# A helical minibinder against a DUF1640 protein

The target is a DUF1640 domain-containing protein from Bacillaceae.

Target sequence: MSEKAHSPHTLIRVAYQHIKIKIDVLFYFAFIGEGGGERMEQEAMLKEISKALKLHSGHIHAEIQQMSSQLRAETQEVGNQLRTEMREMVGKLEEKMDKRFNQLETKVDSLRIELSETQETVDFLSSKTLQHERKIRELYRQQ

Starting binder: MSRRGSIERRRAALETASRLADEADDAFSQALRRARDGDSEGALRYFRRYFRLLDRLLRERDDFESQ

Modelled complex:
Amino acid sequence: MSEKAHSPHTLIRVAYQHIKIKIDVLFYFAFIGEGGGERMEQEAMLKEISKALKLHSGHIHAEIQQMSSQLRAETQEVGNQLRTEMREMVGKLEEKMDKRFNQLETKVDSLRIELSETQETVDFLSSKTLQHERKIRELYRQQ
Amino acid sequence: MSRRGSIERRRAALETASRLADEADDAFSQALRRARDGDSEGALRYFRRYFRLLDRLLRERDDFESQ
């Protein structure tokens, strides 16, 4: 990827390098250069350094706020995506449960019908058993 | 890397960058104090510390953006 001028990092990096160079130059002239460090020259250097660093500190803190905002937005997006996926999974589970309950109800209804038919068969066999008992008693008497 | 892992790494970078910014502010204040007190070598040491902290902060910012 090209690190060309439209990277959000470029402005901060360029400002940092400019401030670093400016401080080196001011320190050289005020501290090491000819004339030494008279109190007025030292105070002028400190004022320039303080001004430059205050501006840079503002840029650094703005960058940190931008990082925080980006992270917050990404975290919210992930949370929203997870909530949507959970909503969909719950809906699919409810559909599965409804289908299984309907299938179970059908099976229970079939069992109810079979039980009813079994009861009718038992009633029929009970009736026939009574008829056969009477017939056996009748035959016994003729003995 | 998972999206949760990337968010956690970006959070760690943000916390480190914030700490480095606080330490850099302190180093700057100490550099000015020492310069005003006439301790030129002390002031230079604290300015160098300030720049080292900013170098680390910018690396943390770069790591944050690359996630």

The structures and all effects on binding described here are a prediction model's estimates, plausible perhaps, but never measured.

## Helix 1 and the target surface around E74

The first candidate makes two substitutions in the starting binder, R3->H and S40->Y. R3, on helix 1, forms a salt bridge with the target's E74, lies against V78 and hydrogen-bonds to Q81, while S40, on helix 2, touches the target's F31. The pair is predicted to be deleterious. H3 keeps only the V78 contact, and Y40 meets the target's A30 and Q42, hydrogen-bonding to the latter. A shorter, mostly uncharged histidine is probably a poor stand-in for arginine beside a glutamate, though the tyrosine may share the blame. The starting design remains the template, the best design so far and the one each candidate is built on and compared with.

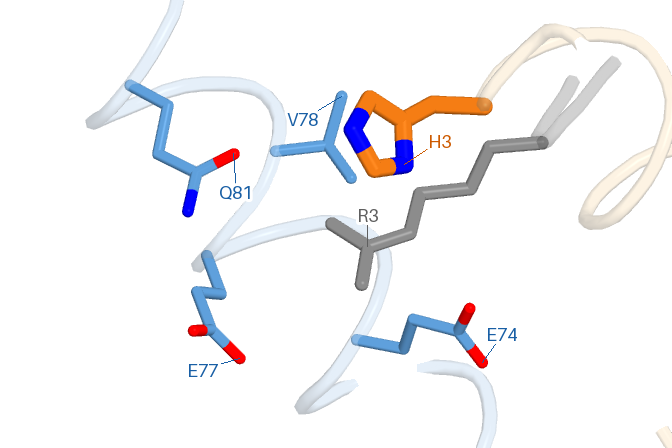
R3->H near the target's E74, V78 and Q81, with the old side chain in gray, the new one in orange and target residues in blue. Only one of the repeated predictions is pictured each time, with dashes for its possible hydrogen bonds; a bond that most other predictions lack is treated as absent in the text.

Next, R3->N is combined with I7->R. Besides R3's links to the target's E74 and Q81, this involves the contacts that I7, one turn along, makes with the target's L71, E74 and V78. The predicted effect is strongly deleterious, and the model can no longer place the binder with confidence. Losing a salt bridge and a hydrophobic contact together could explain that, but this candidate cannot separate them.

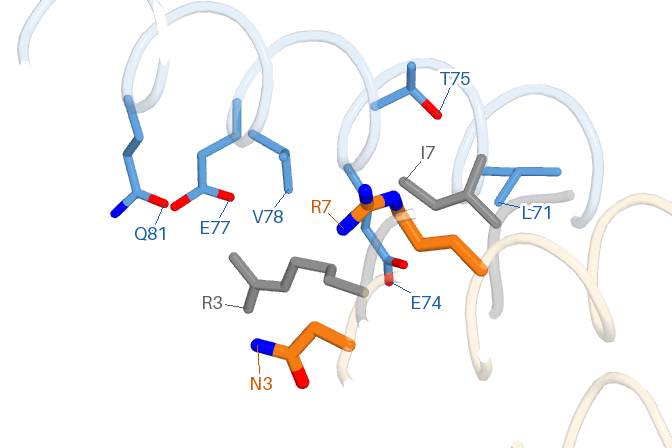
R3->N and I7->R with the target's L71, E74, V78 and Q81.

I7->R alone leaves R3 in place and changes only the isoleucine lying against the target's L71, E74 and V78. This too is predicted to be strongly deleterious, with no reliable binding mode, so it would suffice to account for the previous result. Although E74 is close enough to offer arginine a partner, the site appears to need a compact hydrocarbon between the target's leucine and valine.

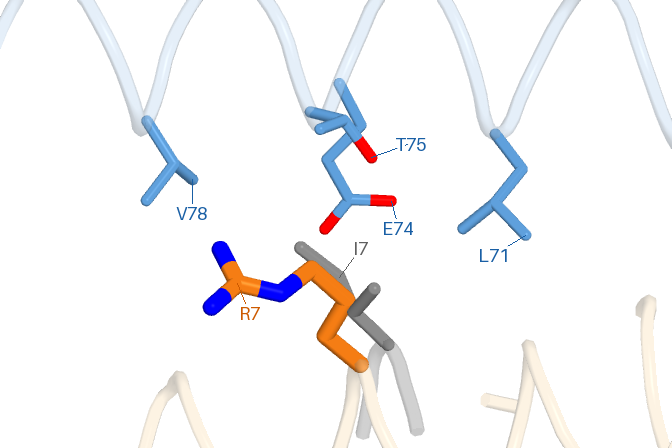
I7->R among the target's L71, E74, T75 and V78.

Another turn along, R10->V replaces the binder's other arginine paired with the target's E74. The prediction is strongly deleterious, and the placement of the binder becomes uncertain. Valine has neither the charge nor the reach for that salt bridge, and it favors helices less than arginine does. Either could matter, but R3 alone apparently cannot make up for the loss.

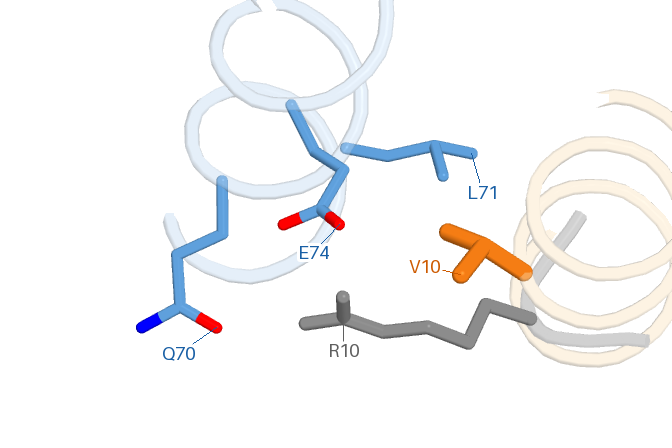
R10->V, laid onto the template's pose, beside the target's Q70, L71 and E74.

R3->E comes with S18->K. The first reverses the charge of an arginine that contacts the target's E74, V78 and Q81, and the second replaces a serine that only grazes the target's I64. Together they are predicted to be deleterious. The modelled complex is too uncertain to read contacts from. Repulsion between E3 and the target's E74 is a reasonable suspect, as is a long, charged lysine beside I64.

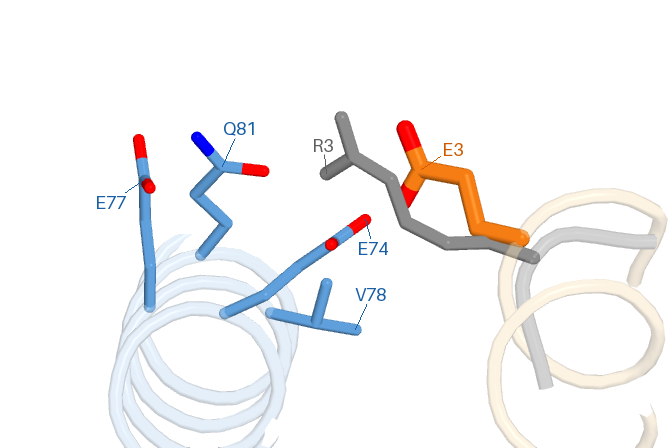
R3->E facing the target's E74, E77, V78 and Q81.

The following candidate has R10->L and F64->V. In the template, R10 pairs with the target's E74, and F64, near the end of helix 2, covers the target's M67 and L71. A strongly deleterious effect is predicted, again without a dependable pose. Leucine suits a helix well, so the result is consistent with position 10 needing its charge, but shrinking F64 confounds that reading. None of these substitutions is carried forward.

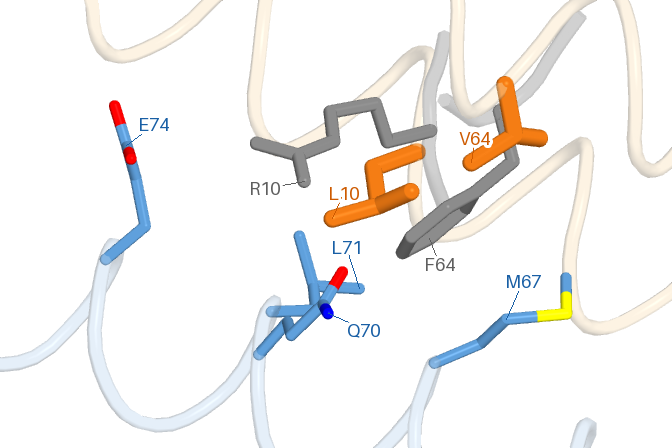
R10->L and F64->V, laid onto the template's pose, with the target's M67, L71 and E74.

## The middle of the interface and the turn between the helices

D25->S and L58->H alter a helix 1 aspartate in slight contact with the target's S57 and H61, and a helix 2 leucine resting on the target's Y16. This combination is predicted to be deleterious, and the template stays. S25 only brushes H61, while H58 touches the target's R13 and Y16. Nearby, the binder's D55 gains a salt bridge with the target's K20 but loses its packing against Y16, and the binder's F28 slips off the target's S50. The new polar contact may not repay the lost packing, though which substitution is responsible is unclear.

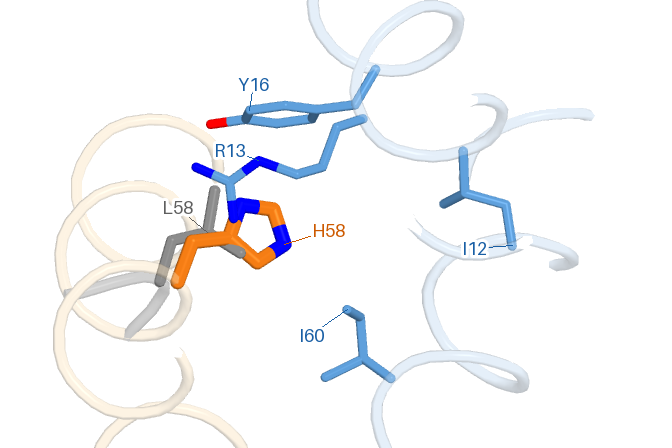
L58->H beside the target's I12, R13 and Y16.

At the far end of helix 1, R36->M changes a residue that just reaches the target's L46. The substitution is predicted to be neutral and is not kept. Methionine makes the same glancing contact, so this position is probably too peripheral for a hydrophobic side chain to bury much surface.

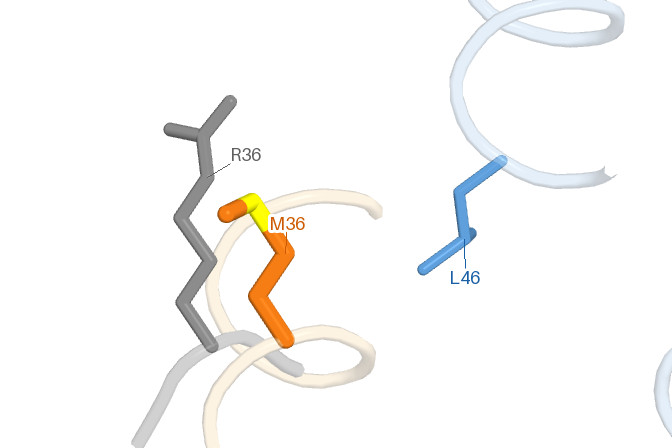
R36->M next to the target's L46.

Across the turn, S40->F and L44->M replace residues that touch the target's F31 and F27, respectively. Here too the prediction is neutral, leaving the template unchanged. F40 lies against the target's A30, and M44 spans I23 and F27. This nonpolar patch seems to accept different hydrophobic shapes, although these contacts bring no net advantage.

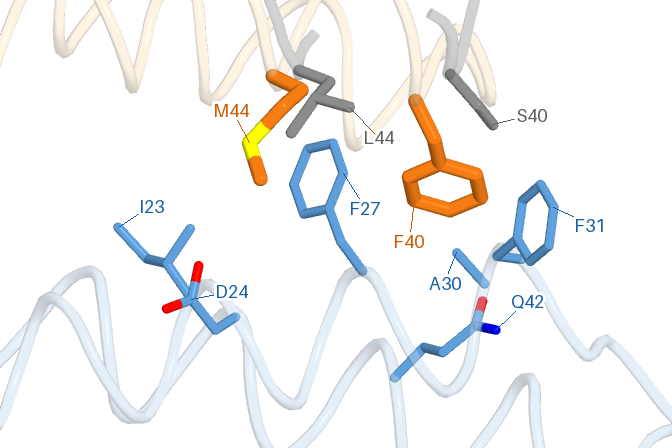
S40->F and L44->M near the target's I23, F27, A30 and F31.

## Helix 2 and the target surface from H9 to M67

D55->A and E65->T take away two of the binder's acidic side chains. D55 leans on the target's Y16 and hydrogen-bonds to it, and E65 lies against the target's H9. The model predicts the pair to be deleterious. Neither smaller residue holds a lasting contact with the target, and a backbone hydrogen bond between the binder's F51 and the target's Y16 also disappears. The likely cost is lost contact along this edge of helix 2, from either substitution or both.

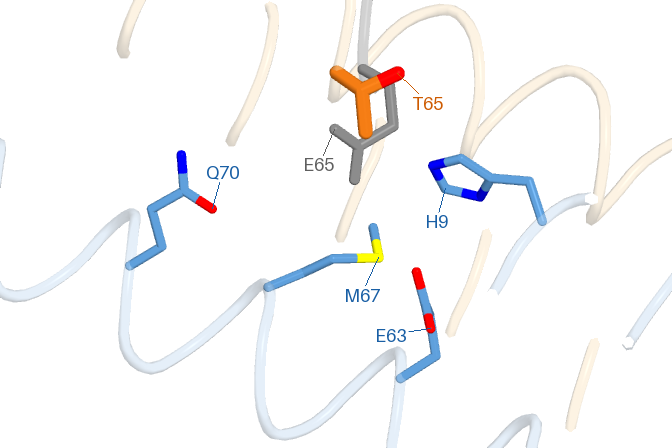
E65->T with the target's H9, E63, M67 and Q70.

With F47->L and F64->L, two binder phenylalanines become leucines. F47 sits against the target's I49 and L53, and F64 against M67 and L71. The change is predicted to be strongly deleterious, and no trustworthy complex emerges. Since leucine is still hydrophobic, the size or flat shape of a ring probably matters at one site at least, either for covering the target or for holding the binder's helices together.

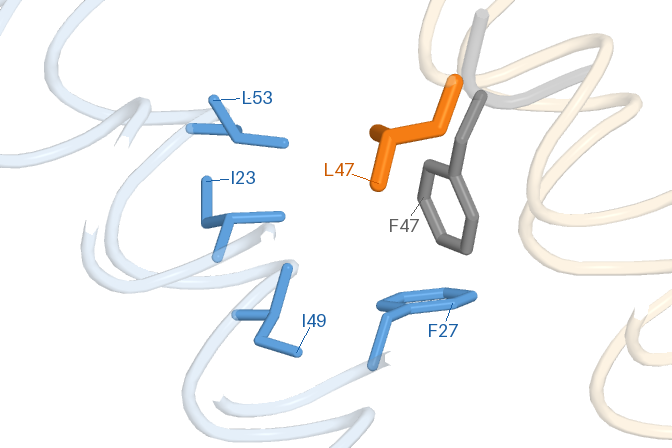
F47->L among the target's I23, F27, I49 and L53.

I7->N and R61->H are then tried together. I7 fills the site formed by the target's L71, E74 and V78. R61 hydrogen-bonds to the target's H9 and runs along E63 and M67, close to the positively charged R13. The outcome is predicted to be strongly deleterious, with the binder's position unresolved. A polar residue at position 7 could explain this, as arginine's effect there suggests, so we learn little about histidine at position 61.

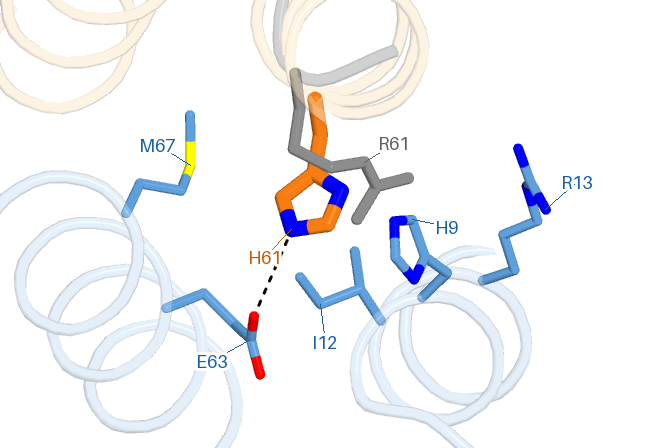
R61->H near the target's H9, R13, E63 and M67.

L44->Y and L57->Y exchange two helix 2 leucines, one touching the target's F27 and the other I60. The pair is predicted to be beneficial and becomes the new template. Y44 stays against F27, while Y57 covers both I60 and I64 and hydrogen-bonds to the target's E63. Tyrosine plausibly suits position 57 because its ring extends over the hydrophobic surface and its hydroxyl reaches the acidic rim. Neither substitution is tested alone, however, so the credit belongs to the pair.

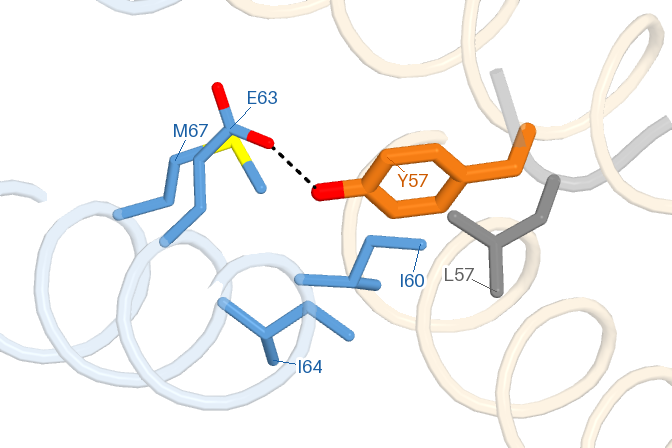
L57->Y against the target's I60, E63 and I64.

## Helix 1 opposite the target's S57 to I64

On this template, A17->Y enlarges a residue that scarcely reaches the target's I64, and D25->H replaces an aspartate that now hydrogen-bonds to the target's S57 and H61. The candidate is predicted to be deleterious and is set aside. Y17 does lie against the target's I64 and M67, but H25 loses the hydrogen bonds, and the binder's R11, F28 and L32 lose contact with the target's L71, S50 and L46, respectively. The bulky ring may displace helix 1, or the aspartate may be needed to hold it.

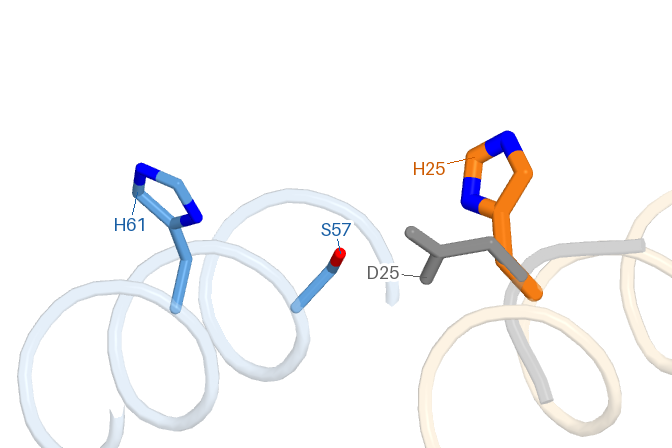
D25->H opposite the target's S57 and H61.

## Helix 2 beside the target's R13 and Y16

L58->F replaces a leucine that, in the current template, rests on the target's R13. Its predicted effect is neutral, so leucine stays. The phenylalanine contacts the target's I12 and Y16 instead, apparently trading one patch of surface for another of similar value.

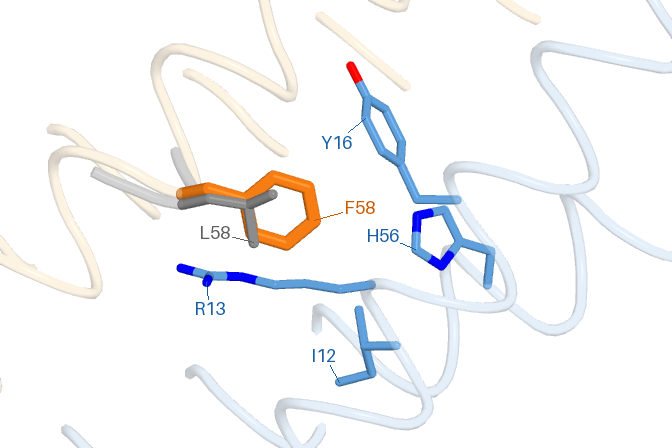
L58->F with the target's I12, R13 and Y16.

L58->I changes that same neighbor of the target's R13, this time with E41->S, at a glutamate on the fringe of the target's F31. This pair is also predicted to be neutral and is not carried forward. S41 settles against F31, while I58 keeps only a faint contact with R13. Unless the two effects cancel, position 58 seems fairly indifferent to the shape of its hydrophobic side chain.

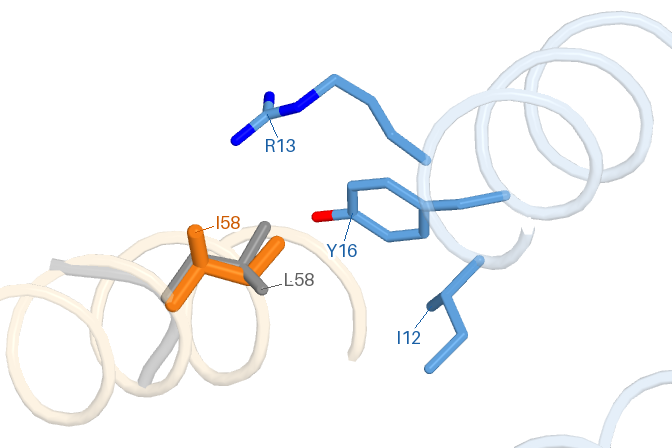
L58->I near the target's I12, R13 and Y16.

R61->Y replaces an arginine with mixed surroundings. It hydrogen-bonds to the target's H9, lies along M67 and now forms a salt bridge with E63, yet it also sits near the like charge of the target's R13. The substitution is predicted to be beneficial, and this candidate takes over as the template. Y61 keeps the packing against H9, E63 and M67 but gives up the hydrogen bond and salt bridge. Relief from repulsion by R13, together with a broad ring to cover the surface, probably outweighs those losses.

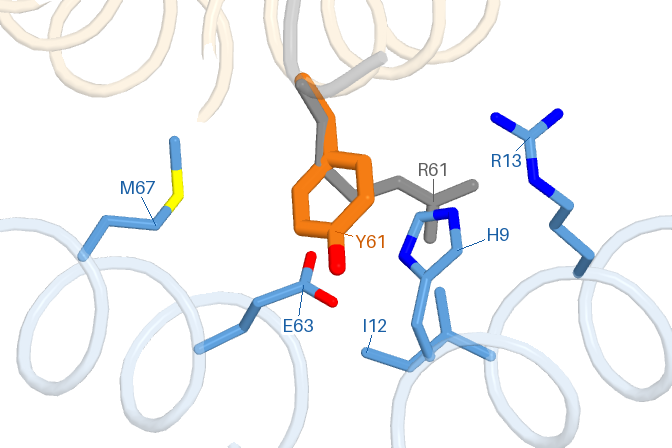
R61->Y among the target's H9, R13, E63 and M67.

F51->D is paired with L58->F. F51 spreads across the target's Y16, I19, K20 and I23 and has a backbone hydrogen bond with Y16, while L58 now touches the target's R13 and Y16. The pair is predicted to be neutral, and the template is retained. D51 loses I19 and I23 but hydrogen-bonds to Y16 and forms a salt bridge with K20, and F58 meets the target's H9, I12 and R13. These contacts may offset the lost hydrophobic surface, which would explain how such a drastic change in chemistry is tolerated.

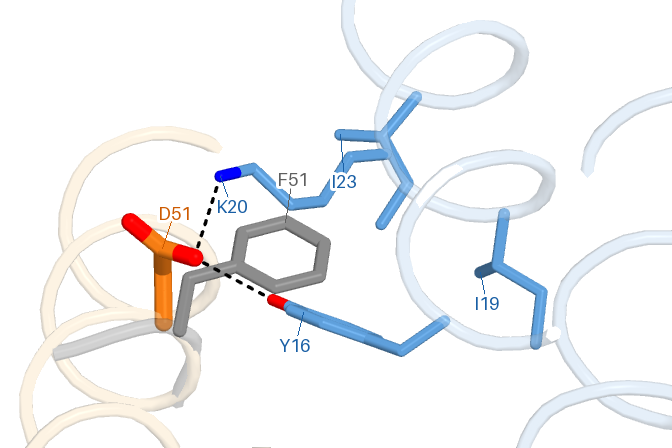
F51->D with the target's Y16, I19, K20 and I23.

## What the target wants from a binder

The best design carries L44->Y, L57->Y and R61->Y. It is predicted to be a large improvement on the start, and its interface is modelled with confidence. In this complex Y44 contacts the target's I23, F27 and F31 and hydrogen-bonds to D24.

Final binder: MSRRGSIERRRAALETASRLADEADDAFSQALRRARDGDSEGAYRYFRRYFRLLDRYLREYDDFESQ

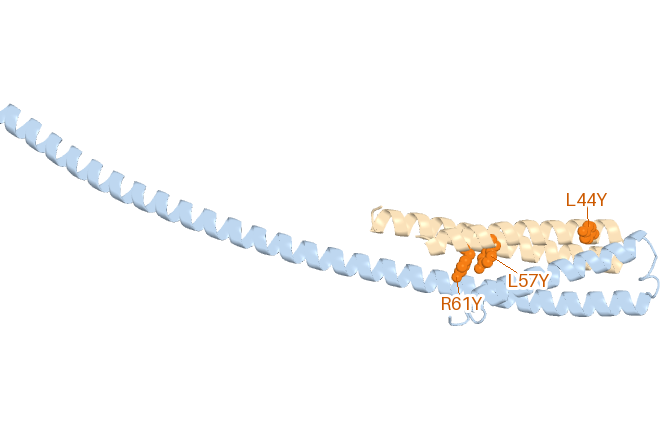
The whole final complex, with the target in pale blue, the binder in pale orange and the side chains that differ from the start as orange spheres.

On helix 1, the predictions favor a hydrophobic residue at position 7, against the target's L71 and V78, and arginine at position 10, paired with E74. These have the clearest support, since a single substitution at either is strongly deleterious in the model. Keeping R3 near the target's E74 and D25 opposite S57 and H61 also looks wise, though both are changed only alongside other residues.

On helix 2, the predictions favor aromatic side chains. F47 and F64 cover the target's L53 and M67 and are best retained. Tyrosines at 44 and 57, favored as a pair, combine hydrophobic packing with hydrogen bonds to the target's D24 and E63, and tyrosine at 61 is preferred to arginine beside the target's R13. Positions 36 and 58 offer some freedom, as does 51 when accompanied by F58.

The changes to avoid, according to the model, are a charged or polar residue at position 7, loss of the positive charges facing the target's E74, shrinking both F47 and F64, and trimming D55 and E65 together.